# Fitting a nanobody to the sulfur relay protein TusB/DsrH

How can one binder satisfy a surface on which greasy side chains, charges and exposed backbone lie side by side? Covering nonpolar groups is usually favorable, but a polar group stripped of its water needs a new partner. The target here, the sulfur relay protein TusB/DsrH from Coprothermobacter, posed this problem to a 120-residue nanobody.

Target sequence: MSLIMVKFSPNGKMLNSLLFDAAMDGDDLLLIQDGVLYAVAKPELVDELKERGVNVYACKDDLIARGYDPSTVNANVVDYEGIVDLIEKNPKIIS

Starting nanobody: EVQLVESGGGLVQPGGSLRLSCTTSTSISSIDLVGWYRQAPGKQRELVASIQQKGGPYYADSMKGRFTISRDNARNTVFLEMNNLTTEDTAVYYCNAILEESDGDLAEYWGQGTQVTVSS

Backbone model:
Amino acid sequence: MSLIMVKFSPNGKMLNSLLFDAAMDGDDLLLIQDGVLYAVAKPELVDELKERGVNVYACKDDLIARGYDPSTVNANVVDYEGIVDLIEKNPKIIS
Amino acid sequence: EVQLVESGGGLVQPGGSLRLSCTTSTSISSIDLVGWYRQAPGKQRELVASIQQKGGPYYADSMKGRFTISRDNARNTVFLEMNNLTTEDTAVYYCNAILEESDGDLAEYWGQGTQVTVSS
Repeated sequence: MSLIMVKFSPNGKMLNSLLFDAAMDGDDLLLIQDGVLYAVAKPELVDELKERGVNVYACKDDLIARGYDPSTVNANVVDYEGIVDLIEKNPKIIS
Repeated sequence: EVQLVESGGGLVQPGGSLRLSCTTSTSISSIDLVGWYRQAPGKQRELVASIQQKGGPYYADSMKGRFTISRDNARNTVFLEMNNLTTEDTAVYYCNAILEESDGDLAEYWGQGTQVTVSS
């Protein structure tokens, strides 16, 4: 069980696609910063991860900062305290 | 690289209407999310509306009921129809595109903006 953290995506990086490919059944995957835009722009990716058994989370404050109502995404929305809980519960963090 | 060209801005009286266009240099069907943002002098840039490639529109709460976003895939263009405009809608309006590039990461592109001025 791992926490996979998906953050900003500067141009030309393969890292995020590798992180999505590495996610397995029972892993937690957390979208933060510009990474929340995956839930907005590609909701089908979130659905595919959920079908794979991945628990997908998106940072509430990062969605709001970009103008999106958190209730409109298909990921579990978490505040800062929820992010800390995810970090504390997972012994391995992949980023 | 994706280039975005906004058009349709201008001066309009309160209560008037404008239609903004954002034409993309790549096929709009390959762009995952197109959005309109605006920035008034001295204020932060704010989301107005966005539209998913395979979904419906999203509107910021303050824009609901007056603005309509739509896409024309054949013309590679996204439209923002703005009705019942007030002086509070005066801003530079920016087109924004988010798409997955060949490496699988999301990339974000901005247009140069088009001025909308609502004044009597």

All structures and binding effects described here came from computation, and none is an experimental result. Numbering runs sequentially along each chain, without an antibody scheme. Edits always refer to the binder, and each variant was built from and compared with the incumbent, the best design up to that point.

## The contacts of CDR3 and CDR1

The first variant was S50T/D103W/D105M. The binder's Ser50, in CDR2, hydrogen-bonded to target Tyr68. In CDR3, the backbone of Asp103 bonded to target Ser17, and Asp105 lay against target Met14 and Asn16. Computed binding went down. Trp103 covered target Ser17, Phe20 and Leu45 and bonded to Asp21, but Thr50 only grazed Tyr68 and Met105 moved to target Lys13. Those losses may have outweighed the added surface.

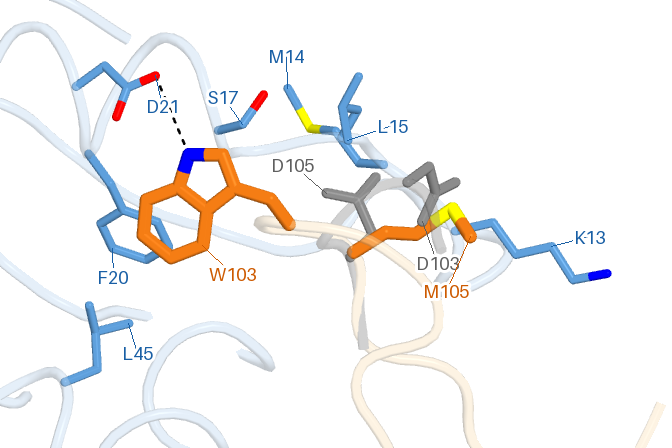
D103W and D105M near target Lys13, Ser17, Phe20 and Asp21, with old side chains gray (overlaid on the new pose), new ones orange and target residues blue. These views use one predicted model apiece and draw its polar contacts as dashes; only those that persist from model to model count as bonds in the text.

L33G removed a CDR1 side chain that rested on target Val40 and Ala41. The predicted effect was strongly negative, and the binder could not be placed reliably. Glycine presumably left this nonpolar patch uncovered and may also have loosened the loop.

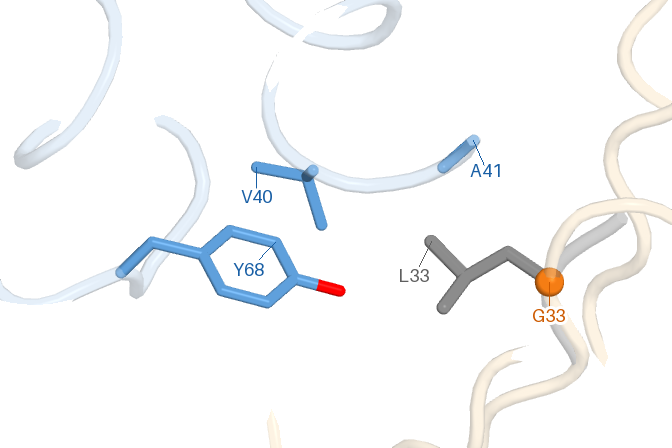
L33G overlaid on the incumbent's pose, with target Val40, Ala41 and Tyr68.

D103K reversed the charge of the residue whose backbone bonded to target Ser17. It was expected to enhance affinity, and the variant became the incumbent. Lys103 formed a salt bridge with target Asp21, so the likely benefit was a positive charge replacing a negative one near an acid.

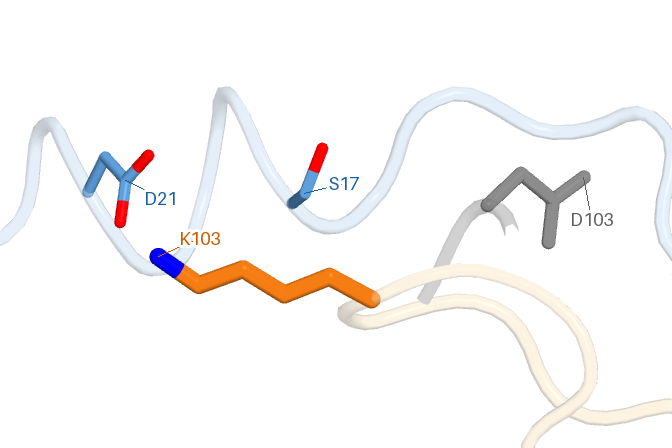
D103K with target Ser17 and Asp21.

L33P/E100R/D105E changed the leucine on target Val40 and Ala41, a CDR3 glutamate paired with target Lys42, and an aspartate now bonded to the backbone of target Asn16. This variant underperformed badly in silico and yielded no dependable pose. Losing the leucine or setting arginine against lysine could each have contributed.

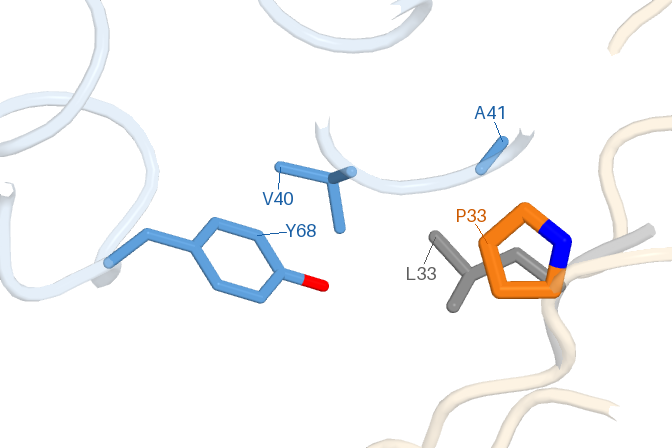
L33P overlaid on the incumbent's pose, with target Val40, Ala41 and Tyr68.

## CDR2 and the flanking contacts

L33D/S50A/Y58D altered Leu33 and two CDR2 residues. Ser50 bonded to target Tyr68, while Tyr58 lay on target Tyr68, Asp69 and Thr72 and bonded to the backbone of Gly67 and Asp69. The combination was predicted to be severely damaging, leaving the binder's position uncertain. It removed two hydroxyls and probably brought acids close to both a nonpolar patch and Asp69.

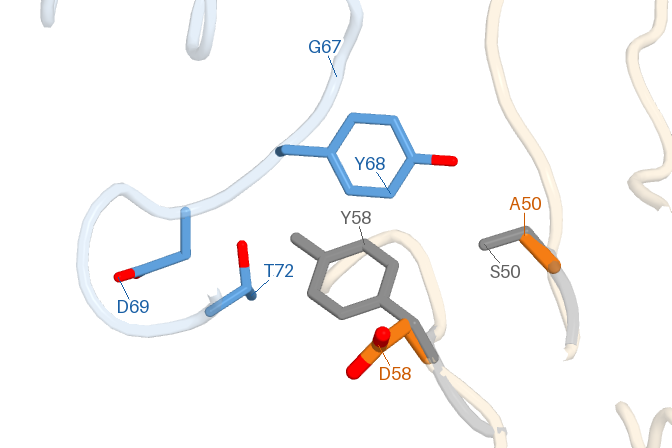
Y58D and S50A overlaid on the incumbent's pose, with target Gly67, Tyr68, Asp69 and Thr72.

In L33T/D105T/L106Y, Leu33 and Asp105 were replaced along with CDR3's Leu106, which touched target Phe8, Tyr38 and Lys42. Computed binding fell steeply, and no trustworthy complex emerged. Tyrosine may have been too bulky, but the other edits could equally have been responsible.

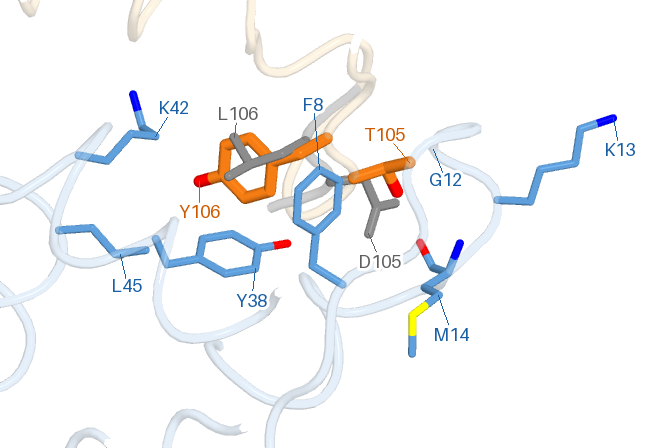
L106Y and D105T overlaid on the incumbent's pose, with target Phe8, Met14, Tyr38 and Lys42.

L106I changed only the branching of the side chain against target Phe8, Tyr38 and Lys42. It was expected to reduce affinity. Ile106 kept Tyr38 and made a backbone hydrogen bond with target Met14, but lost Phe8 and Lys42, while the binder's Glu108 approached the like-charged target Asp34. Shape apparently mattered as well as hydrophobicity.

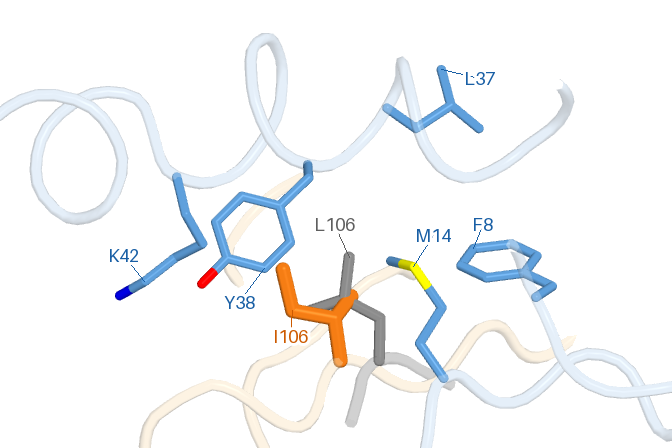
L106I with target Phe8, Met14, Tyr38 and Lys42.

Q52L/Q53R/K103P replaced CDR2's Gln52, which bonded to the backbone of target Val40, its neighbor Gln53, which had no lasting contact, and Lys103, the partner of target Asp21. The predicted effect was sharply negative, with no convincing pose. Neither leucine nor proline could supply the former side-chain interaction, a plausible cause.

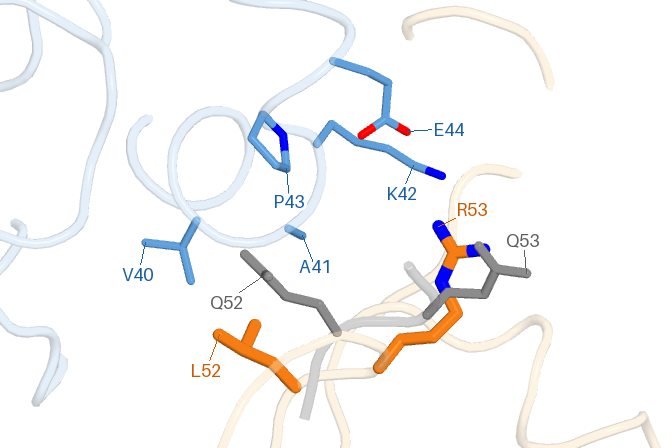
Q52L and Q53R with target Val40 through Glu44.

## The surface around target Phe20 and Lys42

D32L/I98V/G104N spanned two loops. In CDR1, Asp32 touched target Ala41 and formed a salt bridge with Lys42. In CDR3, Ile98 touched target Leu37, and Gly104 bonded through its backbone to target Tyr38. The variant outperformed the incumbent in silico and replaced it.

Leu32 and Val98 both settled on Ala41. Asn104 kept the backbone bond, packed against target Ser17, Phe20 and Leu45, and hydrogen-bonded to Lys42. The binder's Tyr37 also gained a bond to target Arg66. Fuller packing may have repaid the lost salt bridge, although no single edit could be credited.

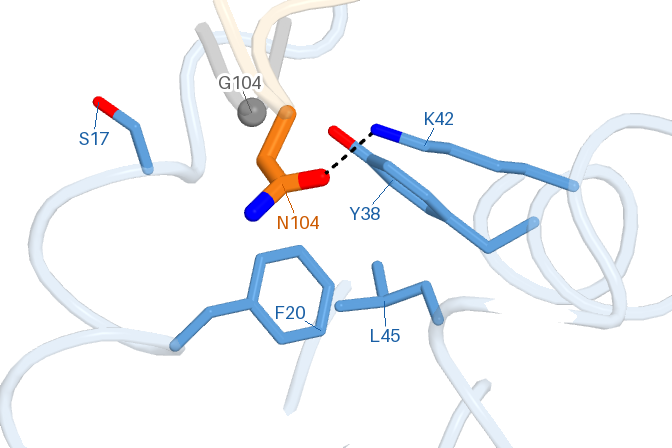
G104N with target Ser17, Phe20, Tyr38, Lys42 and Leu45.

L32I/S50G/N104Y then changed the leucine on target Ala41, the serine bonded to target Tyr68 and the asparagine bonded to target Lys42. Computed binding dropped sharply. Ile32 still touched Ala41, but Gly50 made no stable contact, and Tyr104 bonded to target Arg52 instead of Lys42. Giving up two established hydrogen bonds probably cost more than the ring provided.

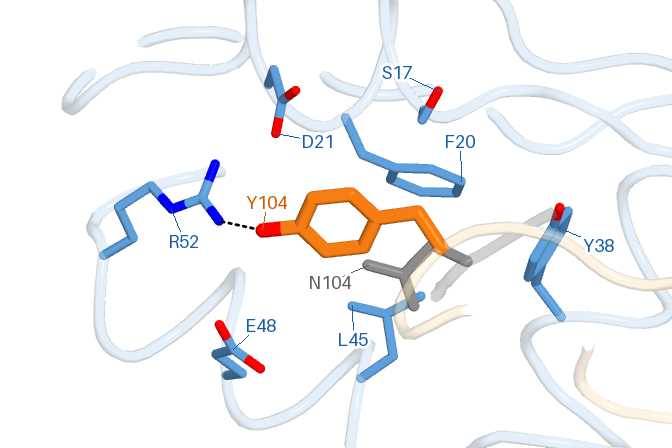
N104Y with target Phe20, Asp21, Leu45 and Arg52.

P57T/V98I/N104L involved CDR2's Pro57, which had no steady partner, Val98 on target Ala41, and Asn104 again. It was predicted to be damaging. Thr57 remained uninvolved, and Ile98 only brushed target Leu37 and Ala41. Leu104 covered the same surface as asparagine but could not hydrogen-bond to target Lys42, suggesting that packing alone was insufficient.

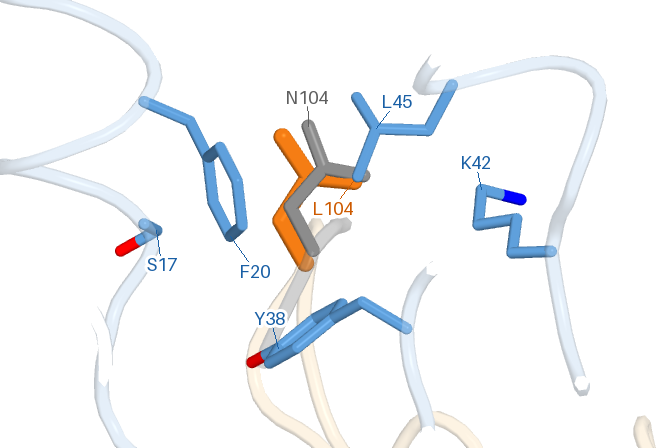
N104L with target Ser17, Phe20, Tyr38, Lys42 and Leu45.

## CDR1 at target Val40 and Ala41

L33H put a polar ring in place of the leucine on target Val40 and Ala41. The variant underperformed by a wide margin in silico. His33 bonded to target Tyr68 instead, and the binder lost both Gln52's bond to Val40 and Val98's contact with Ala41. The poor fit seemed to spread to neighboring loops.

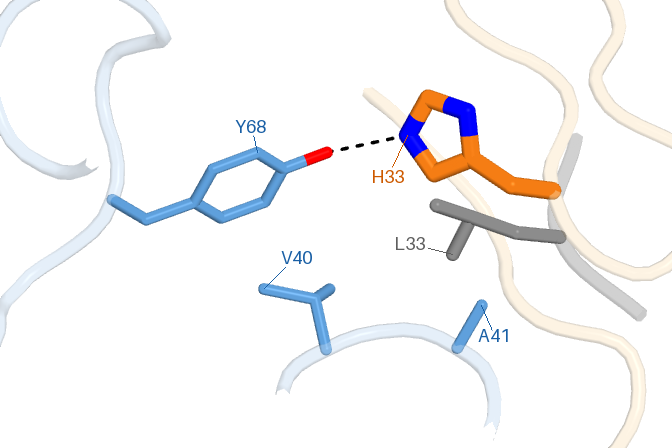
L33H with target Val40, Ala41 and Tyr68.

L33F offered the same two target residues a nonpolar ring. It was expected to reduce affinity greatly. Phe33 also turned to target Tyr68, and the binder's framework Leu47 lost its contacts with target Gly67 and Tyr68. Together with glycine and histidine, this suggested that the patch required leucine's particular size and shape.

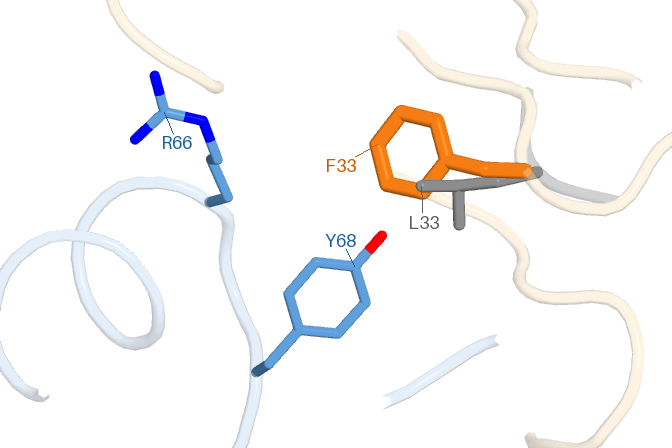
L33F with target Arg66 and Tyr68.

## Target Leu15 to Ser17 and the wider interface

E101W/D105N/Y109M lay entirely in CDR3. Glu101 formed a salt bridge with target Lys13, which Tyr109 only skimmed. Asp105 touched target Leu15 and Ser17, bonding to the backbone of Asn16 and Ser17 and to the Ser17 side chain. The set was predicted to be advantageous and was carried forward as the incumbent.

Trp101 packed on Leu15, Asn105 preserved the aspartate's contacts, and Met109 had no steady partner. The binder's Leu106 traded target Met14 for Phe8 and a backbone bond to Tyr38. Added nonpolar contact and a neutral partner for the backbone were both plausible contributors.

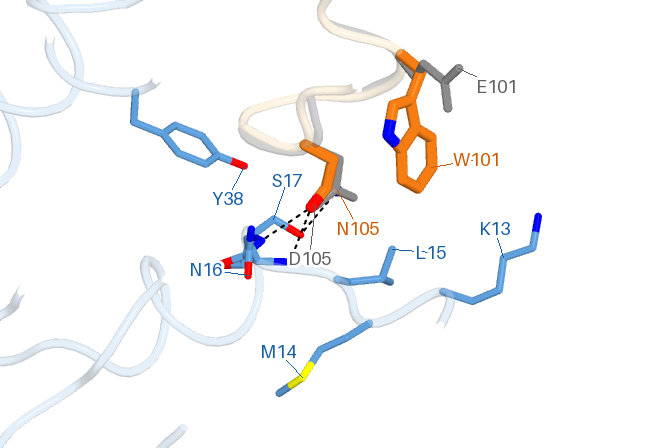
D105N and E101W with target Lys13, Leu15, Asn16 and Ser17.

L32S/N104Y/N105Y replaced Leu32, now on target Ala41 and Lys42, and the asparagines bonded to target Lys42 and to Asn16 and Ser17. Computed binding went far down. Ser32 retained only Ala41, Tyr104 bonded to target Arg52, and Tyr105 shifted to target Lys13. The binder's Trp101 also left target Leu15, so the two rings probably unsettled CDR3.

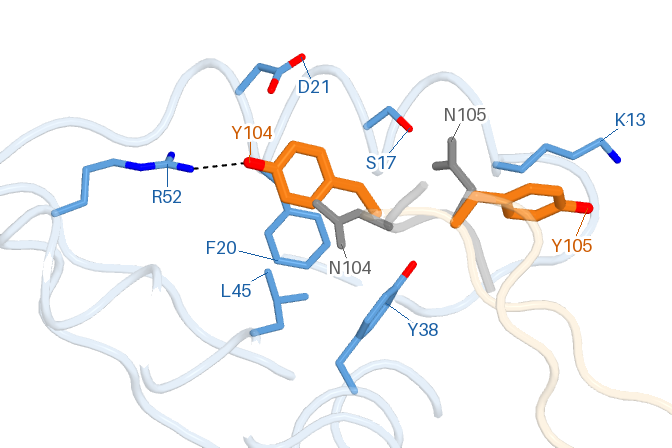
N104Y and N105Y with target Lys13, Ser17, Phe20 and Arg52.

L32I/L33T/Y58W changed both leucines around target Ala41 and the tyrosine that lay on target Tyr68 and bonded to the Asp69 backbone. The predicted effect was heavily negative. Ile32 kept Ala41, Thr33 scarcely reached Tyr68, and Trp58 moved to target Gly67. The binder's Ser50 and Gln52 both lost their hydrogen bonds, suggesting that CDR1 and CDR2 had slipped together.

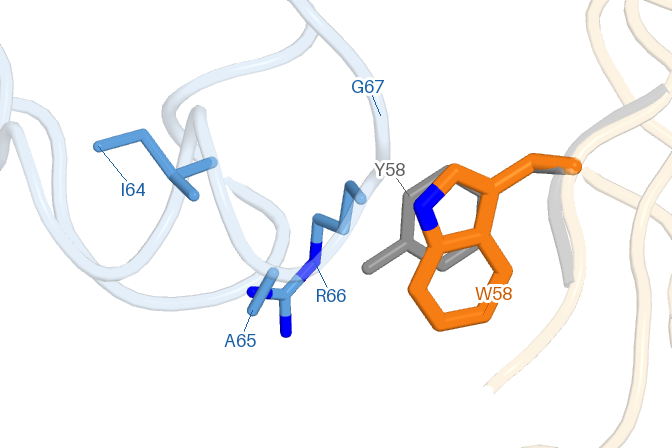
Y58W with target Ile64, Ala65, Arg66 and Gly67.

S50W/N105I/E108Y replaced the serine bonded to target Tyr68, the asparagine bonded to target Asn16 and Ser17, and CDR3's Glu108, which touched target Phe8 close to Asp34. It was predicted to be very damaging. Trp50 packed on target Val40 and Tyr68, Ile105 on Met14, and Tyr108 on Leu37, while the binder's Tyr58 lost Tyr68 and Asp69. Extra bulk apparently failed to replace the lost hydrogen bonds.

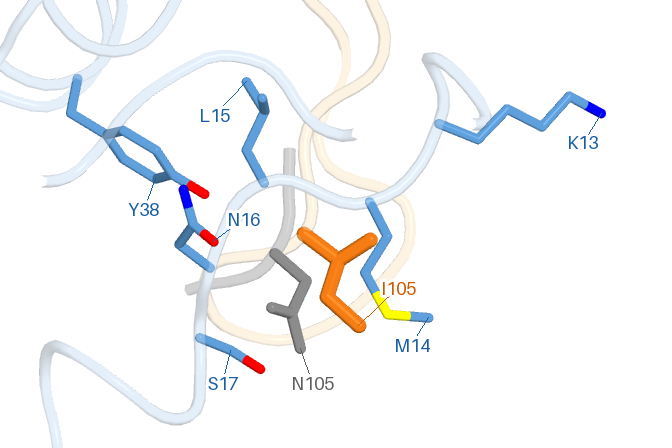
N105I with target Met14, Leu15, Asn16 and Ser17.

N104Y alone changed the asparagine that covered target Ser17, Phe20 and Leu45 and bonded to Lys42. Computed binding went down. Tyr104 kept that packing but bonded to target Glu48 instead, and the binder's Asn105 and Leu106 each lost a hydrogen bond. A compact amide seemed better able to satisfy Lys42 without disturbing its neighbors.

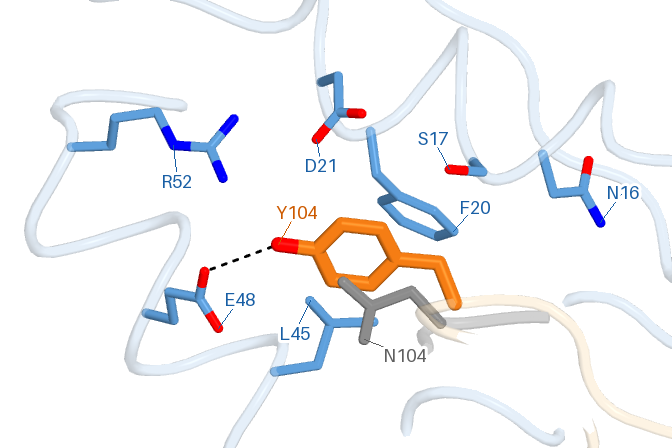
N104Y with target Ser17, Phe20, Leu45 and Glu48.

N105H exchanged the amide lying along target Leu15, Asn16 and Ser17 for an imidazole. The variant underperformed in silico. His105 kept the packing and the bond to the Ser17 side chain, but lost both bonds to the target backbone, which likely depended on the geometry of asparagine or aspartate.

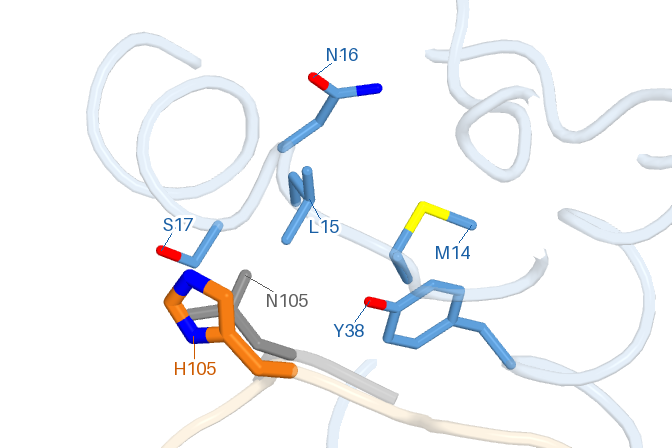
N105H with target Leu15, Asn16 and Ser17.

## What this target wants from a binder

The best design overall carried D32L/I98V/E101W/D103K/G104N/D105N/Y109M. It had a confidently modelled interface and was predicted to bind far better than the starting nanobody.

Final nanobody: EVQLVESGGGLVQPGGSLRLSCTTSTSISSILLVGWYRQAPGKQRELVASIQQKGGPYYADSMKGRFTISRDNARNTVFLEMNNLTTEDTAVYYCNAVLEWSKNNLAEMWGQGTQVTVSS

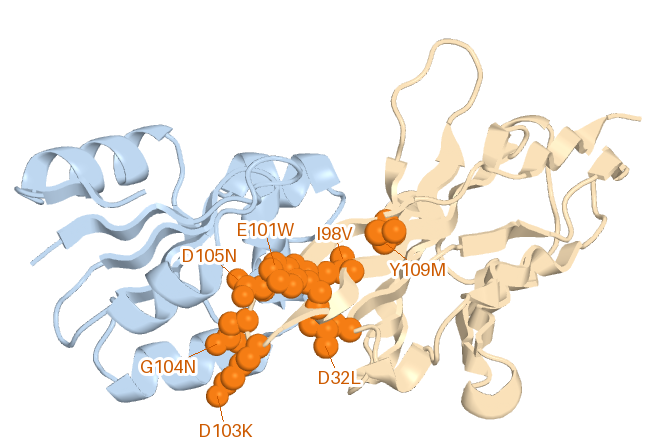
The final complex, with the target pale blue, the binder pale orange and side chains that differ from the start as orange spheres.

The predictions favored leucine at binder position 33, on target Val40 and Ala41, and at 106, on target Phe8 and Tyr38. They also favored compact amides: Asn104 beside target Phe20 and Lys42, and Asn105 along the backbone of target Asn16 and Ser17. Lysine was preferred to aspartate at 103, although its salt bridge with target Asp21 was not among the final contacts.

Other preferences rested only on combined edits. The binder's Leu32, Val98 and Trp101 supplied nonpolar cover for target Ala41 and Leu15. Its Ser50, Gln52 and Tyr58 bonded to target Tyr68 and the Val40 and Asp69 backbone, and its Glu100 paired with target Lys42.

The predictions argued against removing or enlarging the binder's side chain at 33, rebranching it at 106, and placing rings at 104 or 105. Added bulk was favored where it left the existing side-chain hydrogen bonds to the target's backbone in place.